# Side-Chain Recognition in a Minibinder for a Nitrospira Response Regulator

Target, a response regulator from Nitrospira: MSIPSVFVVDDDEVVRLNIGKKLSRLHCSVRAFESGEALMEFLRDYRDEPDVILVDYKMGGMNGVETLQAIRKFSSVPAIIFTAYEGRIDPQEIKEIGNCEVMIKTVDLHNLSHMVNGVMALRNLRKVDCWVDTGGLPT

Starting minibinder: SKKNHLRFLYFLLRQGWQVFQKKHNAEKFVKFLDYLASSFKNAGEKKLSKAAKKFARDVAKHPKDKKLLKKDAEELMALVKKAIAAQ

Structure prediction before any mutation:
């Protein structure tokens, strides 16, 4: 069973390290990015998608909404926008991005554990069963 | 916070419903809905948990009844959205 892959995008180094450490304690593979631009460059170059992106809303350069809008041109990867201020994000923009939700930013282990468990449940639902008919092997 | 947790469960529900509509794997979707029901119960949301269990039972018994299952999905989503707003 492969471990959950999580991309974290936050321009605050302390927050990136704290979330990364806690997700690693929850047995996640974590890759951290200091900006939306850095994430975009990585995704273009490697096409290596995580199970979920956690992206800070307020960042220098591209904000979290702008980052996800750009990603949606080539990926539907599930994403969570972390914000200190819920009211600053237009709900219609979130609906238009798709596969996206806004959450009040938290770095506590309990809430991160809920996110990991839920991401795993969703990944298990998306997994293709080995054989749905006999098309692969004669029996 | 409970509001954050319910928003995450709402996100999971929407994503899971989209996956089921595409792949139509009833057995896996029942397991997913059971996970959501347990999560709602642990969050202190007995009404949401019961609605998720009803949805799971309808998927198990009537996996091809698209009208019933769409109604169940929309009802559960409306209930979760209401619970989020009440926080």
């Amino acid at each position: 069973m492969s471990i959950p892959s999580v991309f974290v995008v936050d321009d605050d180094e302390v927050v990136r390290l704290n979330i990364g450490k806690k997700l690693s304690r929850l047995h996640c593979s974590v890759r951290a990015f200091e900006s939306g631009e850095a994430l975009m460059e990585f995704l273009r170059d490697y096409r290596d998608e995580p199970d979920v992106i956690l992206v800070d809303y307020k960042m220098g350069g591209m904000n979290g909404v702008e980052t996800l809008q750009a990603i949606r041109k080539f990926s539907s990867v599930p994403a969570i926008i972390f914000t200190a201020y819920e009211g600053r994000i237009d709900p219609q923009e979130i609906k238009e991005i798709g596969n996206c939700e806004v959450m009040i930013k938290t770095v506590d282990l309990h809430n991160l554990s809920h996110m990991v468990n839920g991401v795993m449940a969703l990944r298990n639902l998306r997994k293709v069963d080995c054989w749905v008919d006999t098309g692969g092997l004669p029996t | 916070s409970k509001k954050n947790h319910l928003r995450f469960l709402y996100f999971l529900l929407r994503q899971g419903w989209q996956v089921f509509q595409k792949k139509h794997n009833a057995e896996k979707f029942v397991k997913f809905l059971d996970y959501l029901a347990s999560s709602f119960k642990n969050a202190g949301e007995k009404k949401l948990s019961k609605a998720a269990k009803k949805f799971a039972r309808d998927v198990a018994k009537h996996p091809k009844d698209k009208k019933l299952l769409k109604k169940d999905a929309e009802e559960l989503m409306a209930l979760v959205k209401k619970a989020i707003a009440a926080q």

Every structure and binding outcome described here came from computation rather than experiment.

## Lys28 to Arg and Tyr35 to Glu

Given Lys28 to Arg and Tyr35 to Glu, both in helix 2, the binder was predicted to bind worse than the starting design, the first reference. Arg28 preserved lysine's hydrogen bond to the target's Lys127 backbone and its salt bridge to Asp129. Tyr35 had lain against target Asn117, Gly118 and Ala121 and hydrogen-bonded to the Gly118 backbone, whereas glutamate only grazed Ala121. The missing ring seemed the likelier cause.

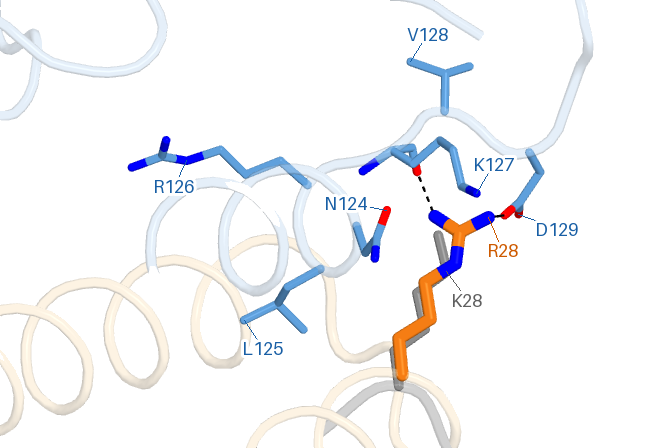
Lys28 to Arg near target Lys127 and Asp129, with the old side chain gray, the new one orange and target residues blue. The close-ups each come from a single predicted structure, whose polar contacts are dashed; the text follows the consensus of the predictions, so the two can differ.

## Lys28 to Arg and Phe32 to Trp

With Lys28 to Arg and Phe32 to Trp in place, the binder appeared in the model to fall far short of the reference. Phe32 had covered target Ala121, Leu122 and Leu125; tryptophan reached only Leu125, which binder Phe29 now released. Arg28 rested on target Val128 without lysine's polar bonds. The larger ring may have unseated helix 2.

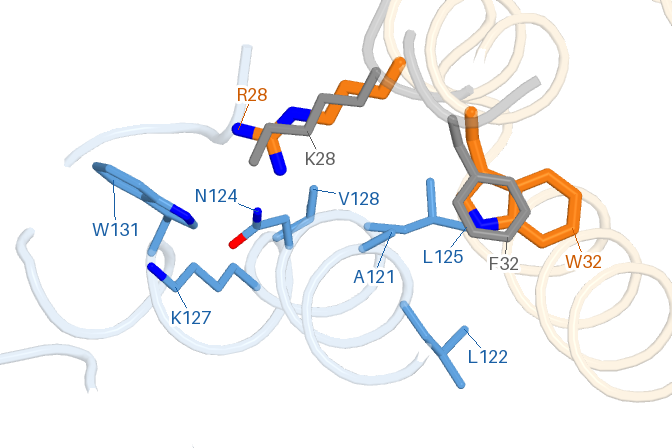
Lys28 to Arg and Phe32 to Trp beside target Ala121, Leu122, Leu125 and Val128.

## Ser1 to Asn and His5 to Arg

With Ser1 to Asn and His5 to Arg, the binder likely ranked above the reference, and both mutations were carried forward. Residue 1, ahead of helix 1, still only brushed target Asn111, and Arg5 lay against target His114 as histidine had. Binder Lys28 traded its salt bridge to target Asp129 for a hydrogen bond to the Asn124 backbone. These contacts did not explain the gain.

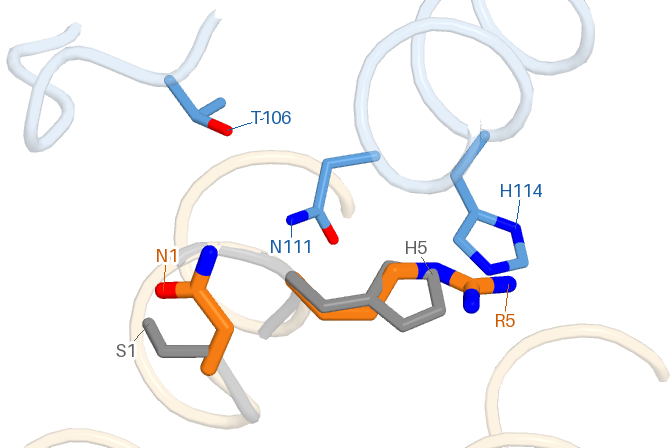
Ser1 to Asn and His5 to Arg near target Asn111 and His114.

## Tyr10 to His and Phe32 to Tyr

Given Tyr10 to His and Phe32 to Tyr, the binder was expected to bind better, and this mutant became the reference. Residue 10, in helix 1, remained at the fringe of target Glu101, while Tyr32 covered the same target residues as phenylalanine. The source of the gain was unclear.

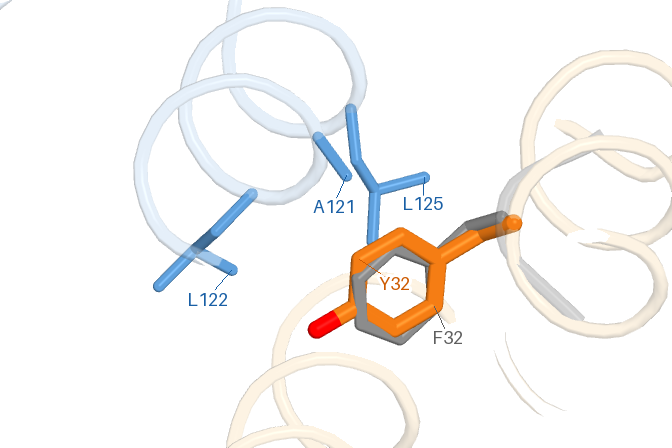
Phe32 to Tyr beside target Ala121, Leu122 and Leu125.

## Lys3 to Tyr and Tyr35 to Asp

With Lys3 to Tyr and Tyr35 to Asp in place, the binder was predicted to underperform the reference. In helix 1, Tyr3 replaced a salt bridge to target Glu86 with a hydrogen bond and packing against Glu86 and Ile104. Asp35 made no lasting contact, and binder Arg5 left target His114. New bonds from binder Arg7 to target Glu101 and Val102 apparently could not compensate.

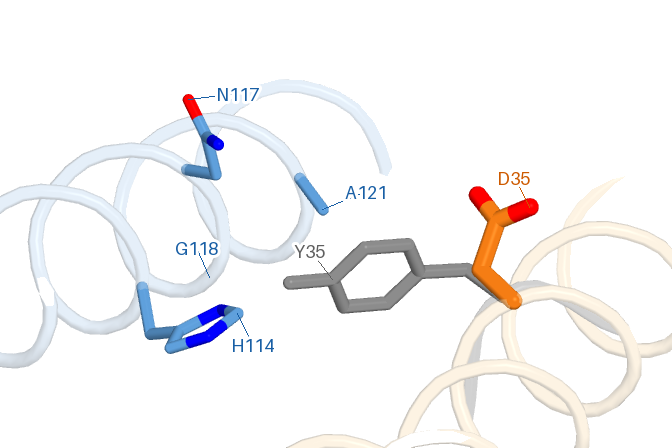
Tyr35 to Asp near target Asn117, Gly118 and Ala121.

## Phe11 to Tyr and Arg14 to Glu

With Phe11 to Tyr and Arg14 to Glu, both in helix 1, the binder likely ranked below the reference. Phe11 had rested on target Pro78, Cys100 and Glu101. Tyrosine gave up Pro78 and hydrogen-bonded to Asn99, while binder Gln15 lost its own bond to that residue. Glu14 abolished a salt bridge to target Glu101, whose like charge probably repelled it.

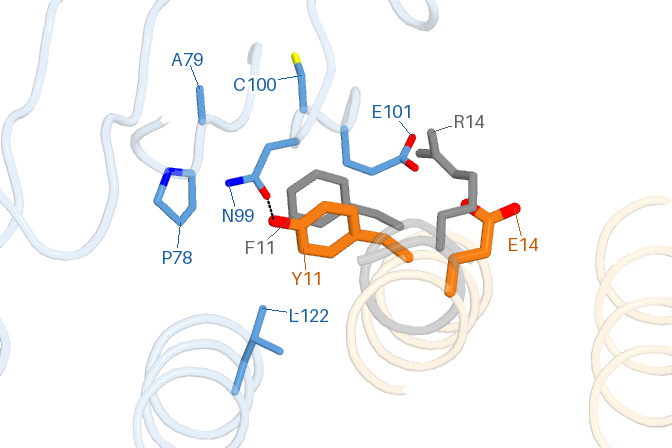
Phe11 to Tyr and Arg14 to Glu near target Pro78, Asn99, Cys100 and Glu101.

## Asn4 to His and Phe11 to Tyr

Given Asn4 to His and Phe11 to Tyr, the binder was predicted to bind far worse. Asn4, in helix 1, had nestled against target Met103 and Ile104 and hydrogen-bonded to the Ile104 backbone. Histidine touched Glu86 and Ile104 without that bond, and Tyr11 again left target Pro78 for Asn99. Binder Phe8 lost target Met103 and binder Lys3 its salt bridge, suggesting a wider disturbance.

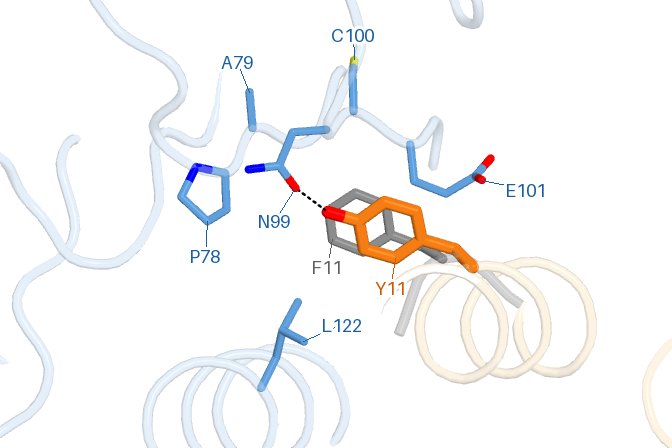
Phe11 to Tyr near target Pro78, Asn99 and Glu101.

## Phe29 to Val and Tyr32 to Trp

With Phe29 to Val and Tyr32 to Trp in place, the modelled binder trailed the reference by a wide margin. Phe29, in helix 2, had pressed against target Leu125, which the shorter valine scarcely reached. Trp32 again kept Leu125 but lost Ala121 and Leu122. Both mutations thinned the cover over this hydrophobic patch, a plausible reason for the drop.

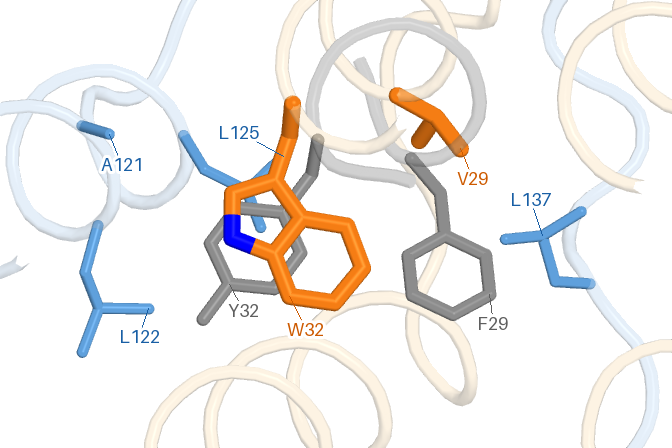
Phe29 to Val and Tyr32 to Trp beside target Ala121, Leu122 and Leu125.

## Asn1 to Arg and Phe11 to Val

With Asn1 to Arg and Phe11 to Val, the binder likely ranked far below the reference. Arg1 stayed as marginal to target Asn111 as asparagine had been. Val11 retained target Glu101 but lost Pro78 and Cys100, probably because it lacked the ring's reach.

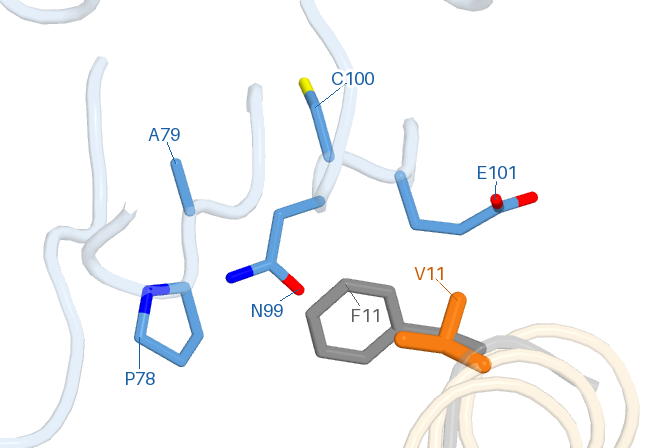
Phe11 to Val near target Pro78, Cys100 and Glu101.

## Asn4 to Asp and Arg5 to Asn

Given Asn4 to Asp and Arg5 to Asn, the binder was expected to bind worse. Aspartate, shaped much like asparagine, preserved the packing and the bond to the target's Ile104 backbone, whereas Asn5 no longer held target His114. Either that loss or the more negative charge could have been responsible.

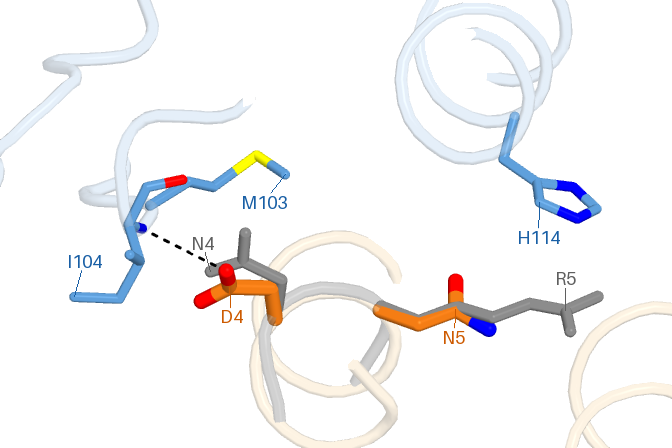
Asn4 to Asp and Arg5 to Asn near target Met103, Ile104 and His114.

## Leu12 to Met and Gln15 to Lys

With Leu12 to Met and Gln15 to Lys in helix 1, the binder was predicted to lag far behind the reference. Met12 added target Leu122 to leucine's contact with Gly118, and Lys15 kept glutamine's contacts with target Asn99 and Leu122. The losses lay elsewhere, as binder Lys3, Arg7 and Phe11 parted from target Glu86, Glu101 and Pro78, respectively. The longer side chains may have shifted the helix.

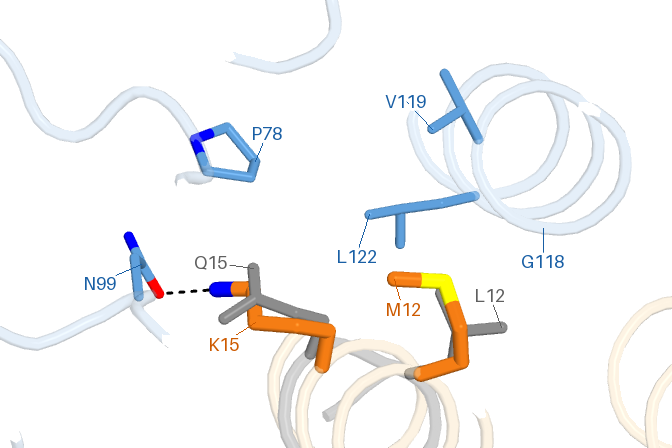
Leu12 to Met and Gln15 to Lys near target Asn99, Gly118 and Leu122.

## Lys23 to Gln and Tyr32 to Phe

With Lys23 to Gln and Tyr32 to Phe, the binder likely ranked alongside the reference, which was retained. Gln23, in helix 1, preserved the hydrogen bond to the target's Arg126 backbone, and Phe32 packed as tyrosine had. Neither the charge at 23 nor the hydroxyl at 32 seemed essential.

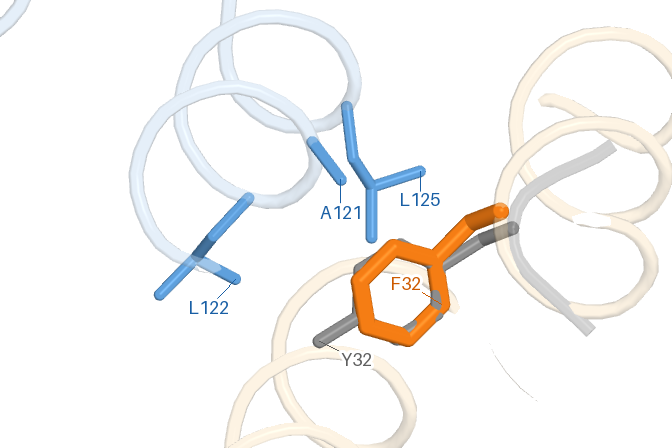
Tyr32 to Phe beside target Ala121, Leu122 and Leu125.

## Val80 to Ala

Given Val80 to Ala alone, the binder was predicted to bind better, and the mutant became the reference. Neither side chain at this helix 4 position made lasting contact with the target, although binder Gln18 gained a hydrogen bond to target Asn99. The effect was presumably indirect, perhaps through the packing of the binder's own helices.

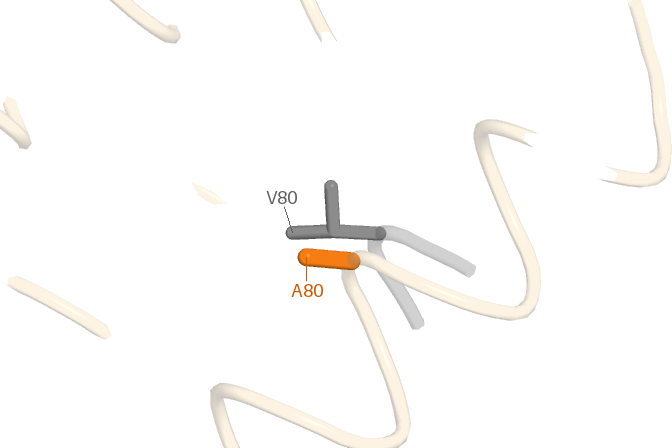
Val80 to Ala, with no target residue near enough to be drawn.

## Asn4 to Ile

With Asn4 to Ile in place, the binder appeared in the model to fall well below the reference. Isoleucine still touched target Ile104 but lost Met103 and the backbone hydrogen bond, which its hydrocarbon side chain could not supply. Binder Arg7 also left target Glu101, and binder Phe11 left target Pro78 and Ile80. This single mutation suggested that a small polar residue here anchored helix 1.

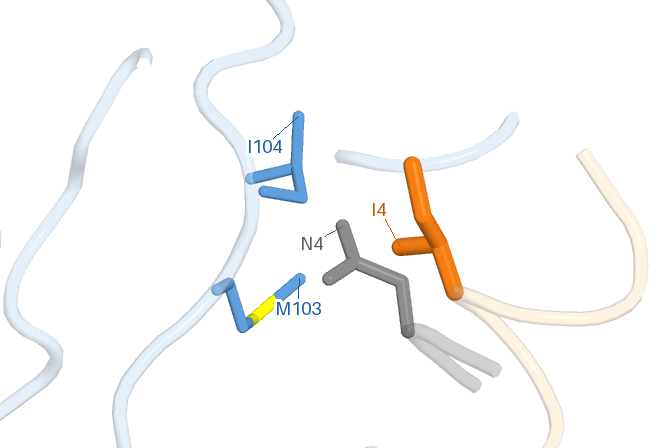
Asn4 to Ile beside target Met103 and Ile104.

## Phe29 to His and Tyr32 to Phe

With Phe29 to His and Tyr32 to Phe, the binder likely ranked far beneath the reference. Phe32 conserved tyrosine's packing, but the smaller, more polar His29 only skimmed target Leu125. Because phenylalanine at 32 had been tolerated earlier, position 29 was the probable cause.

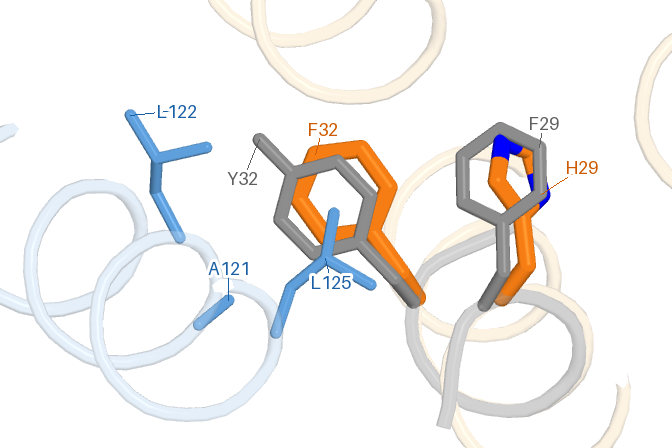
Phe29 to His and Tyr32 to Phe near target Ala121, Leu122 and Leu125.

## Phe8 to Trp and Tyr35 to Arg

Given Phe8 to Trp and Tyr35 to Arg, the binder was expected to bind far worse. Trp8, in helix 1, kept phenylalanine's contacts with target Ile80, Met103, Met115 and Gly118, adding Val119 and a hydrogen bond to the His114 backbone. Arg35 held only target Ala121, and binder Phe11, Gln15 and Gln18 each lost a partner. Crowding at 8, the lost ring at 35 or both may have outweighed the new contacts.

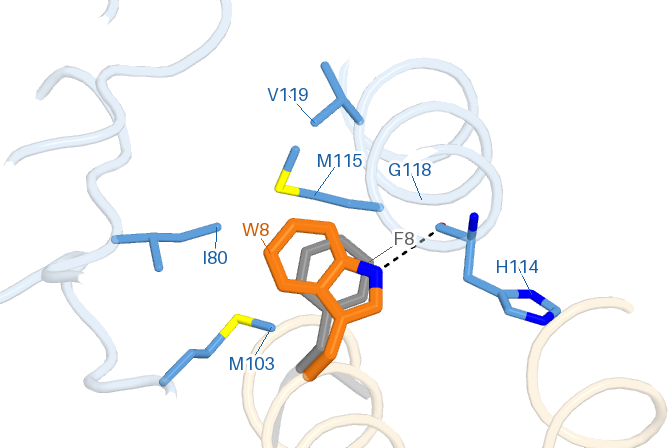
Phe8 to Trp among target Ile80, Met103, His114, Met115, Gly118 and Val119.

## The resulting design

The best design carried Ser1 to Asn, His5 to Arg, Tyr10 to His, Phe32 to Tyr and Val80 to Ala. It was predicted to bind far better than the starting design, with a confidently modelled interface.

Final sequence: NKKNRLRFLHFLLRQGWQVFQKKHNAEKFVKYLDYLASSFKNAGEKKLSKAAKKFARDVAKHPKDKKLLKKDAEELMALAKKAIAAQ

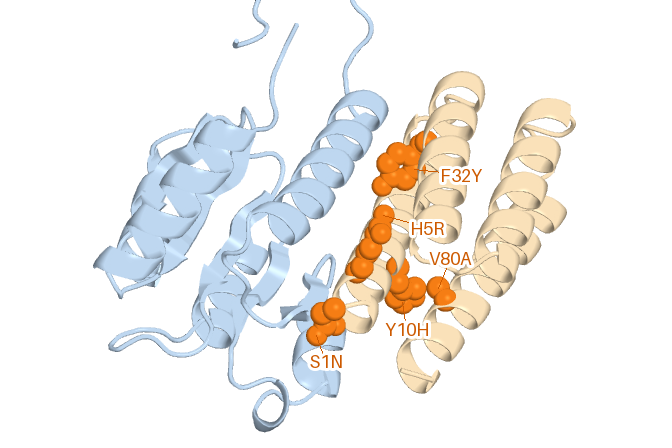
The final complex, with the target pale blue, the binder pale orange and side chains that differ from the start as orange spheres.

## What the target asked of a binder

Along binder helix 1, the predictions favored asparagine at 4, bonded to the target's Ile104 backbone, and phenylalanine at 8 and 11, covering the nonpolar surface around target Met103, Ile80 and Pro78. Binder Arg7 and Arg14 complemented target Glu86 and Glu101, binder Arg5 lay on target His114, and binder Gln15 and Gln18 hydrogen-bonded to target Asn99.

Along helix 2, they favored phenylalanine at 29 against target Leu125, tyrosine or phenylalanine at 32 across target Ala121, Leu122 and Leu125, and tyrosine at 35 over target Gly118. Away from the interface, alanine was preferred to valine at binder position 80.

The predictions argued against isoleucine or histidine at 4, valine or tyrosine at 11, glutamate at 14, smaller residues at 29, tryptophan at 8 or 32 and charged residues at 35, and against pairing Met12 with Lys15. Apart from isoleucine at 4, these were tested only alongside other mutations, so their individual costs remained inferences.